User: The target is the bacterial septation protein SpoVG: MRPKAKKQQQNQERKEVSKMFEVSRIHRIEGNDTLKAFVDIKVADCVLIKGLRVMATKDDTLFVAMPSQKAEDGKYYPTVKPLSKEANQELQDAVLAAYNE
The starting antibody Fv is: VH: QVQLVQSGAEVKKPGSSVKVSCKASGGTLNDRIIHWVRQAPGQGLEWMGEINSENGHIDYNQRFKGRVTITADESTSTAYMELSSLRSEDTAVYYCARLYNDPSAQYLDIWGQGTLVTVSS VL: DIVMTQTPLSLSVTPGQPASISCRSSQSHLDSNGDSYHHWYLQKPGQSPQLLIYEDFNRASGVPDRFSGSGSGTDFTLKISRVEAEDVGVYYCMQDGPGFTTFGQGTKLEIK

Predicted starting complex, target first:
């Protein structure tokens, strides 16, 4: 068992997580109170996810909605889902920072 | 300001049926999914079923198979839940709740005030 | 049938202290593939349930930031960083997905 190598690998993995989400395209929508933009993102520099949306609440607070599909029951189900609160926050921050530039 | 206003409390005998209404005011039921949830005294929430008033899709909790009928009338913006063959254990507060259903988010955002149904001999 | 199990079923908390409520689904077929969402509701005494957290992590409008949701797979948690007197009531987790909706049995929160 090589403790130093394992510890070094864990530190490397933590550093790489900080580059998880990068905005590749923003299509801004004018004249809509609710939908502000469509956004495409790169995940881990490996996967392009298209069709995220920048949305506004009634209080004009911005958030990012995941792509979804409408099922036969008429409900929308996500096709992309952050698997943790931390992942969701990082995605929200990256997209909203780029939107506000 | 959409509100869900339910019909008043009812007292029923075992073996009879009850039909609870849920009217949307300040909005419509179009493209809306209405859930029905009950709560027996001192107990938790129990999902009974849901209806999409636009396309007619209905899902029922299998526990109520054959006893629950959920319908909607878009012209009056009213959903209905009918529970048949009532038993004393059906004594509960019955709620309707609206699903906010949008490509951006889904959640039960508005609940009716509840309808107490008491089943006693 | 999917069963949502909440722990604890009852919680007595000193004002200002944190609280944590856990919710576990008996099956993860919907959750492990991202097919479902988990929500948290509060039912204050004598009131209808009200939404706190939707779609795993998002606070509903008007909900203080001391409430937060977290989790993955079959295990989800509601946290209150500092409990206040107005937080009294019964907390329910809920899972919905294609073809079903299920509530947990509830967690009663009281002030010590």
Where do they meet?

Expert: Mainly along SpoVG's E72 to Y77, where the heavy chain (HC) surrounds K75 and Y76, and K81 to N88, which faces the light chain (LC). Antibody residues carry HC or LC, numbered sequentially along each chain; unprefixed residues are the target's. All structures and outcomes here are computed predictions, with no experiment behind them. Each round changes the parent, the best design so far.

User: Good or bad for binding: HC N101→Y/LC F57→T?

Expert: Bad, by prediction. In the parent, HC N101 hydrogen-bonds to the backbone of G74 and Y76, while LC F57 rests against S84, K85 and N88. The variant cannot be placed reliably, so its contacts are unknown, and neither change can be blamed alone.

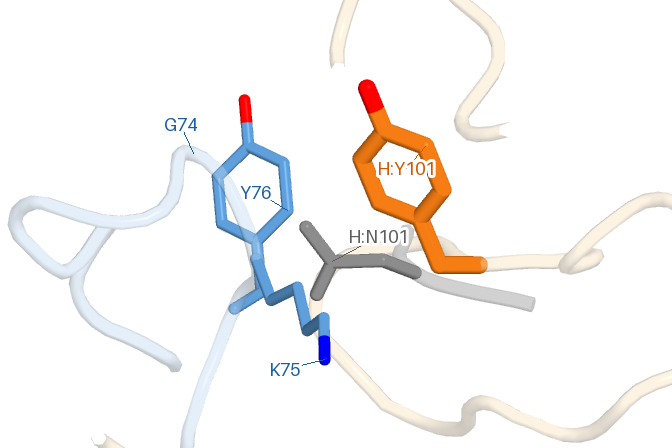
HC N101→Y beside G74, K75 and Y76, with the old side chain gray, the new one orange and target residues blue. Throughout, dashed lines are the polar contacts of just the one model drawn; only those that persist from model to model count as bonds in the text.

User: Is HC P103→Y/LC P98→R an upgrade over the parent?

Expert: No, it's a predicted sideways move. In CDR-H3, HC Y103 trades backbone hydrogen bonds to R53 and S68 for packing against them, and still touches Y76. In CDR-L3, LC R98 meets Y77 as proline does. The parent stays.

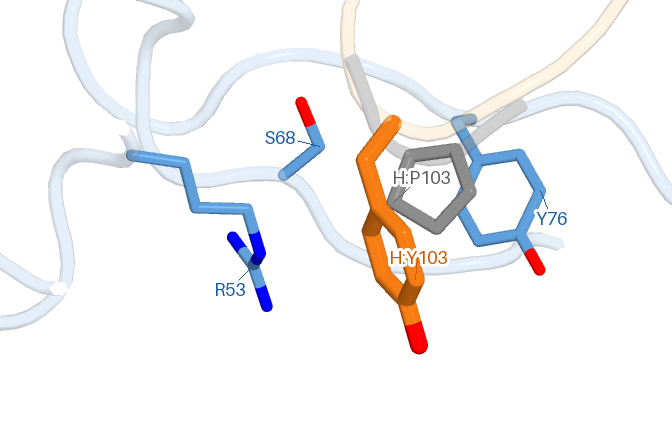
HC P103→Y with R53, S68 and Y76.

User: Would LC F57→W leave the antibody binding any differently?

Expert: Yes, more strongly in the model. This CDR-L2 position still lies against S84, K85 and N88, where a helix begins, and the larger ring plausibly covers that surface more fully. HC S104 also gains contact with F63. This becomes the parent.

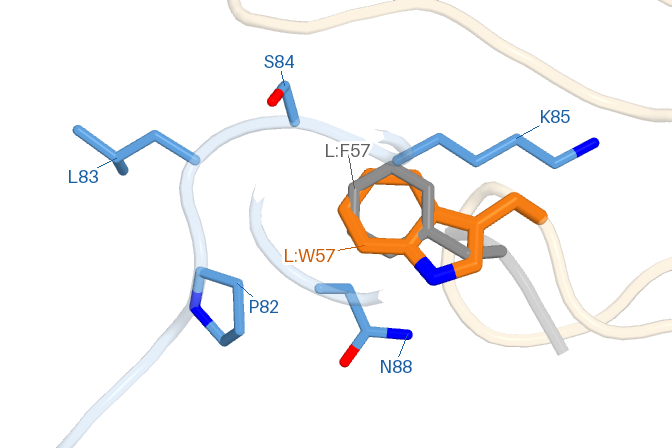
LC F57→W with S84, K85 and N88.

User: Is binding better after HC P103→T/LC Y37→N, or not?

Expert: Better, the prediction says, and both carry forward. HC T103 keeps the backbone bonds and adds a hydrogen bond to R53 through its hydroxyl. In CDR-L1, LC N37 replaces packing against P78 and K81 with a hydrogen bond to K81. A salt bridge from LC D96 to K75 is lost. This round cannot apportion the gain.

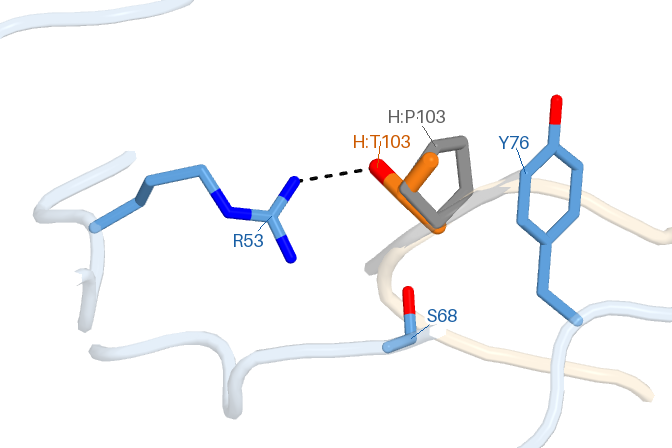
HC P103→T with R53, S68 and Y76.

User: Good or bad for binding: HC T103→Y/LC W57→Y?

Expert: Predicted to be bad. HC Y103 touches R53 and Y76 but loses the hydrogen bonds to R53 and S68. LC Y57 keeps its packing partners and bonds to the P82 backbone, though with a smaller ring. Like charges also draw close, HC E50 to D73 and LC R59 to K85, which may add to the cost.

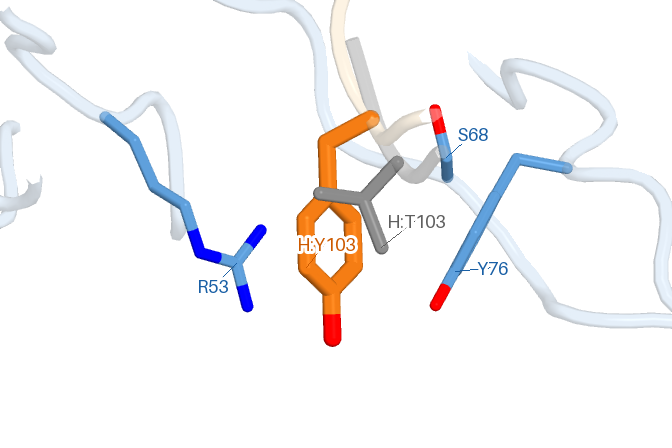
HC T103→Y with R53, S68 and Y76.

User: Is HC L99→D/LC W57→E an upgrade?

Expert: No, it's a large predicted downgrade, with no dependable bound arrangement. In the parent, HC L99 lies against K75 and LC W57 against K85. Acids might seem natural partners, but lysine also has a long hydrocarbon stem, and losing nonpolar packing there may outweigh any charge attraction.

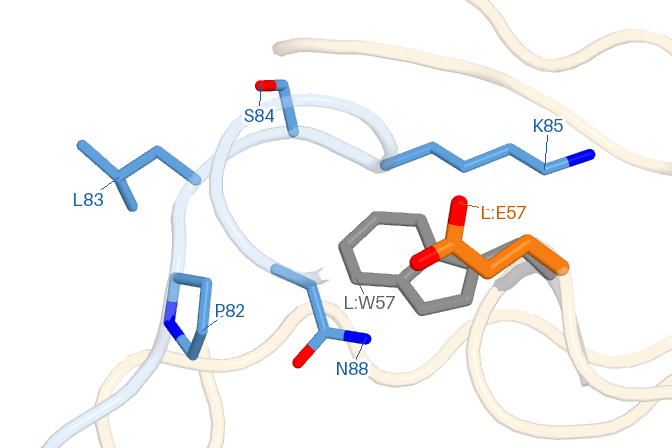
LC W57→E, laid onto the parent's pose, with S84, K85 and N88.

User: Would LC G34→E/LC S36→R make it bind any differently?

Expert: Essentially no differently, as modelled. LC E34 gains a backbone hydrogen bond to K81, and LC R36 keeps the one serine makes. Neither new charge forms a salt bridge, which may explain the indifference.

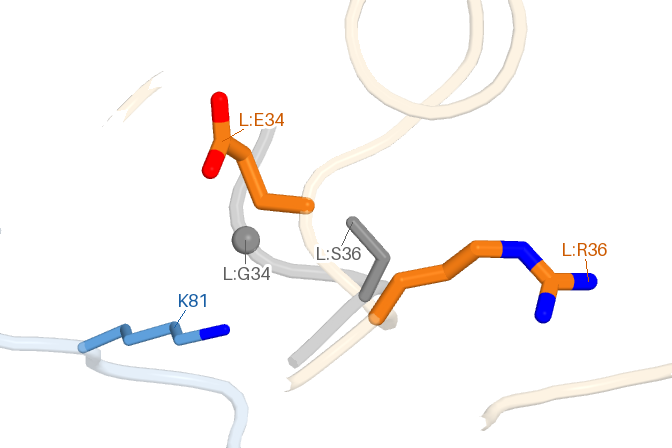
LC G34→E/LC S36→R with K81.

User: Is binding better after HC Q106→G/LC N37→Y, or not?

Expert: It's predicted to be worse. HC Q106 touches Y76 and bonds to its backbone; glycine does neither. The bonds from HC N101 to G74 and HC T103 to R53 go too, suggesting a loosened CDR-H3. Meanwhile LC Y37 trades the K81 hydrogen bond for packing against P78 and K81, so either change could contribute.

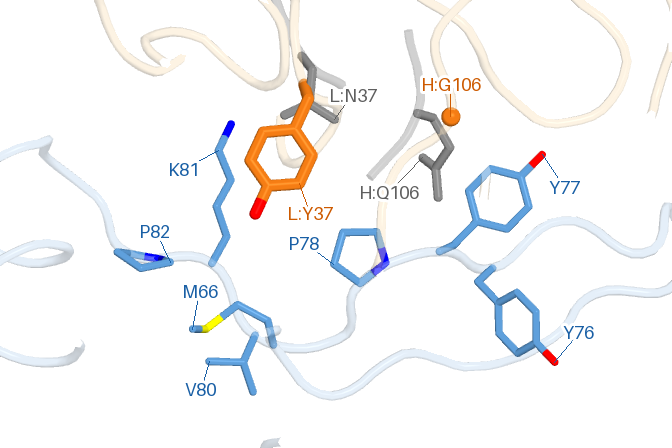
HC Q106→G/LC N37→Y with Y76, P78, K81 and nearby target residues.

User: Good or bad: HC H57→D/LC S36→Q?

Expert: Bad for predicted binding. HC H57, in CDR-H2, leans on D73, whereas aspartate only grazes E72 and D73, an acidic loop unlikely to welcome another acid. LC Q36 keeps the backbone bond to K81. A new salt bridge from HC E54 to K70 does not rescue the pair.

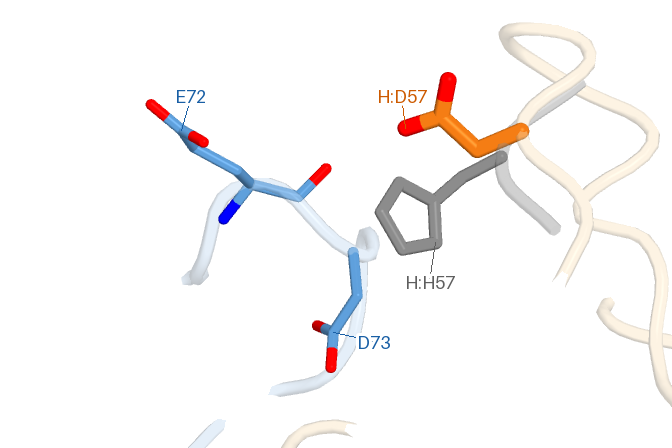
HC H57→D with E72 and D73.

User: Is HC D31→N/LC G34→A an upgrade over the parent?

Expert: No, it computes as a sideways move. HC D31, in CDR-H1, only brushes K70, and asparagine makes no lasting contact. LC A34 is as marginal to K81 as glycine. Both seem too peripheral for these small changes to matter.

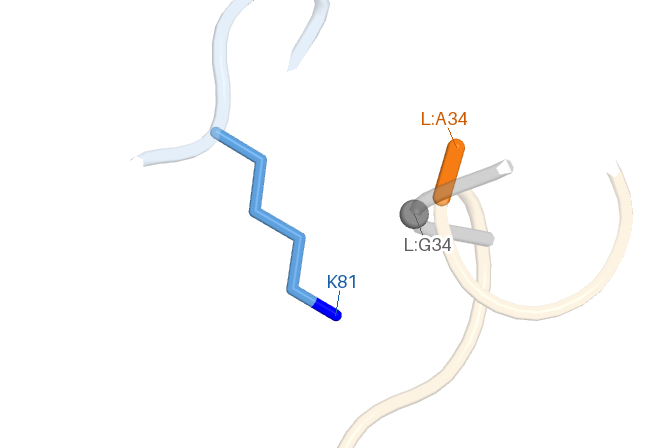
LC G34→A with K81.

User: Would HC T103→P alter binding?

Expert: Essentially not, by prediction. Proline loses the hydrogen bonds to R53 but keeps the backbone bond to S68 and the contact with Y76. The R53 bonds therefore look dispensable, and the earlier paired gain probably owes more to LC Y37→N. The parent retains threonine.

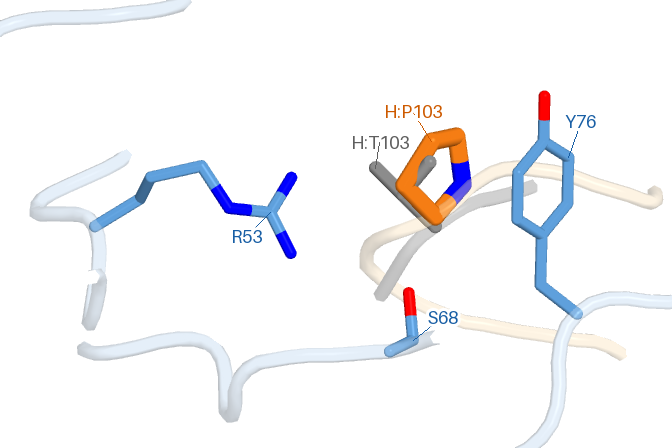
HC T103→P with R53, S68 and Y76.

User: Is binding better after HC N52→F/LC G97→E, or not?

Expert: It's far worse in the model. HC N52 hydrogen-bonds to the D73 backbone, which phenylalanine's ring cannot do; it sits against G74 instead. LC E97 hardly reaches Y77 and finds no charged partner, although LC D96 regains its bridge to K75. The lost bond and the added bulk are both plausible causes.

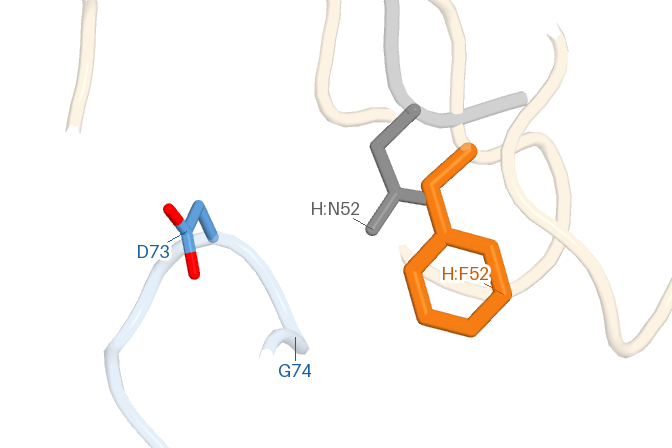
HC N52→F with D73 and G74.

User: Good or bad for binding: HC H57→N/HC T103→M?

Expert: Very bad, as predicted. Yet HC N57 still touches D73, and HC M103 keeps the backbone bonds and Y76 contact. It loses the side-chain bond to R53, but proline does without that at no evident cost. The contacts don't explain so large a drop.

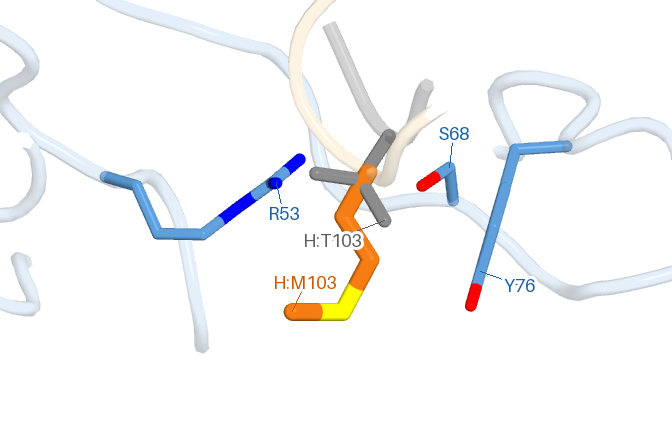
HC T103→M with R53, S68 and Y76.

User: Is HC N101→G/LC W57→F an upgrade?

Expert: No, a steep predicted downgrade, and no trustworthy placement emerges. LC F57 undoes an earlier gain, but the starting design docks with it. That casts suspicion on HC G101, which removes the amide that holds the backbone of G74 and Y76 and may make the loop floppier.

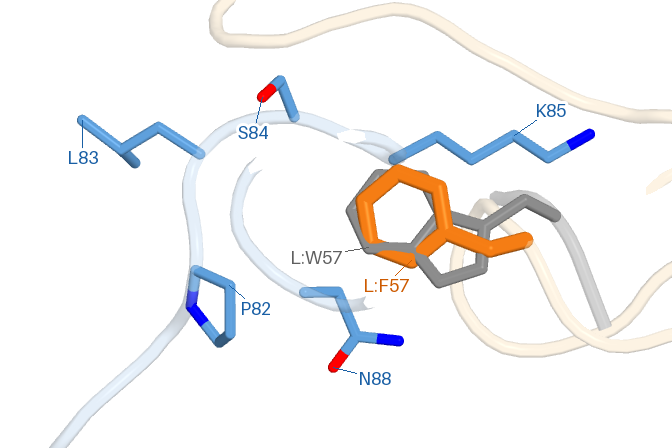
LC W57→F with S84, K85 and N88.

User: Would LC N37→W leave it binding any differently?

Expert: No, predicted binding is about the same. Tryptophan gives up the K81 hydrogen bond and lies against P78 and K81, while HC Q106 loses its packing with Y76. Broad contact may substitute for the bond, though tyrosine has the same partners and seems less favorable. LC N37 stays.

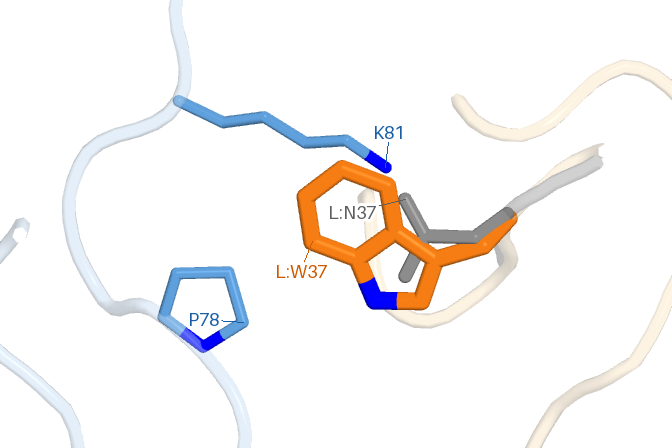
LC N37→W with P78 and K81.

User: Is binding better after HC H57→N/LC D35→V, or not?

Expert: It's expected to be worse. HC N57 still meets D73, and LC V35 settles against Y77, which aspartate only skims, so the contacts offer no clear reason. Every pair that replaces HC H57 fares worse, hinting that histidine matters, though it is never changed alone.

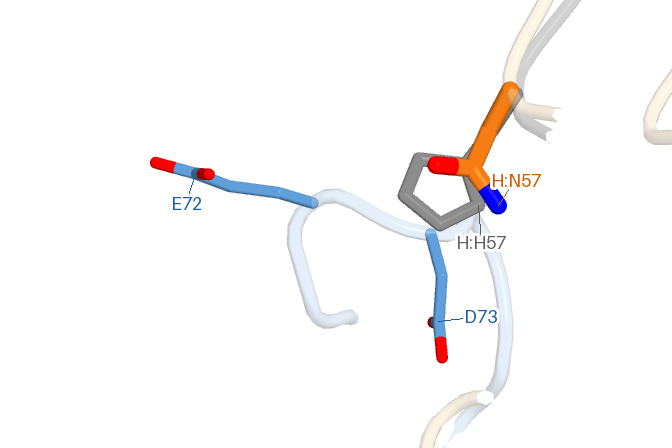
HC H57→N with E72 and D73.

User: Good or bad for binding: HC D31→S/HC S104→T?

Expert: Good, by prediction, and both are kept. HC S31 loses a glancing contact with K70. HC T104 keeps serine's contact with F63 and also reaches A65. Its extra methyl group against these nonpolar strand residues is a plausible explanation, but neither change is isolated.

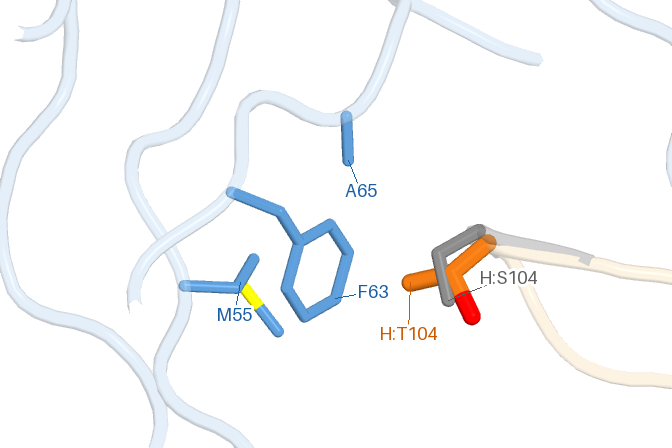
HC S104→T with M55, F63 and A65.

User: Which design comes out best overall?

Expert: The one carrying HC D31→S/HC P103→T/HC S104→T/LC Y37→N/LC F57→W. It is predicted to bind far better than the start, with moderate confidence in its interface.
Its sequence is: VH: QVQLVQSGAEVKKPGSSVKVSCKASGGTLNSRIIHWVRQAPGQGLEWMGEINSENGHIDYNQRFKGRVTITADESTSTAYMELSSLRSEDTAVYYCARLYNDTTAQYLDIWGQGTLVTVSS VL: DIVMTQTPLSLSVTPGQPASISCRSSQSHLDSNGDSNHHWYLQKPGQSPQLLIYEDWNRASGVPDRFSGSGSGTDFTLKISRVEAEDVGVYYCMQDGPGFTTFGQGTKLEIK

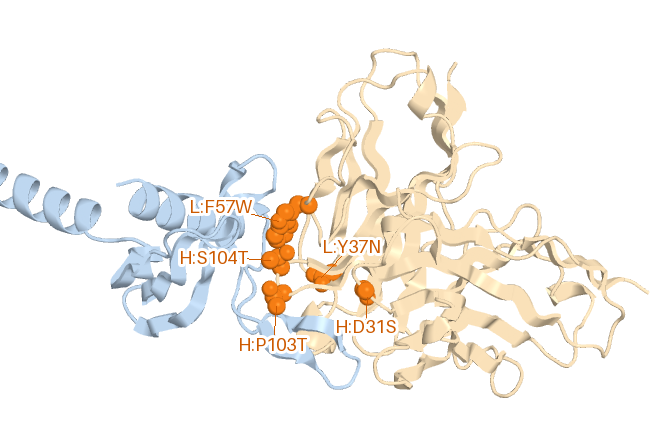
The final complex, with the target pale blue, the antibody pale orange and side chains that differ from the start as orange spheres.

User: What does this target want from a binder?

Expert: The predictions favor amide side chains at HC N52, HC N55, HC N101 and HC Q106, which hydrogen-bond to the backbone between E72 and Y76. The best design also keeps HC H57 against D73 and holds K75 with nonpolar HC I33 and HC L99 and a salt bridge from HC E50.

The clearest preference, shown by a single change, is tryptophan at LC 57, against S84, K85 and N88. Asparagine or tryptophan suits LC 37 beside K81, compact threonine or proline suits HC 103, and threonine at HC 104 appears to fit F63 and A65. HC 31, LC 34 and LC 36 look more tolerant.

The predictions disfavor acids at HC 57, HC 99 and LC 57, and replacing the backbone-binding amides with glycine or aromatic rings. Bulky residues at HC 103 appear only in neutral or worse designs. These cautions come from paired changes, so each position's share remains an inference.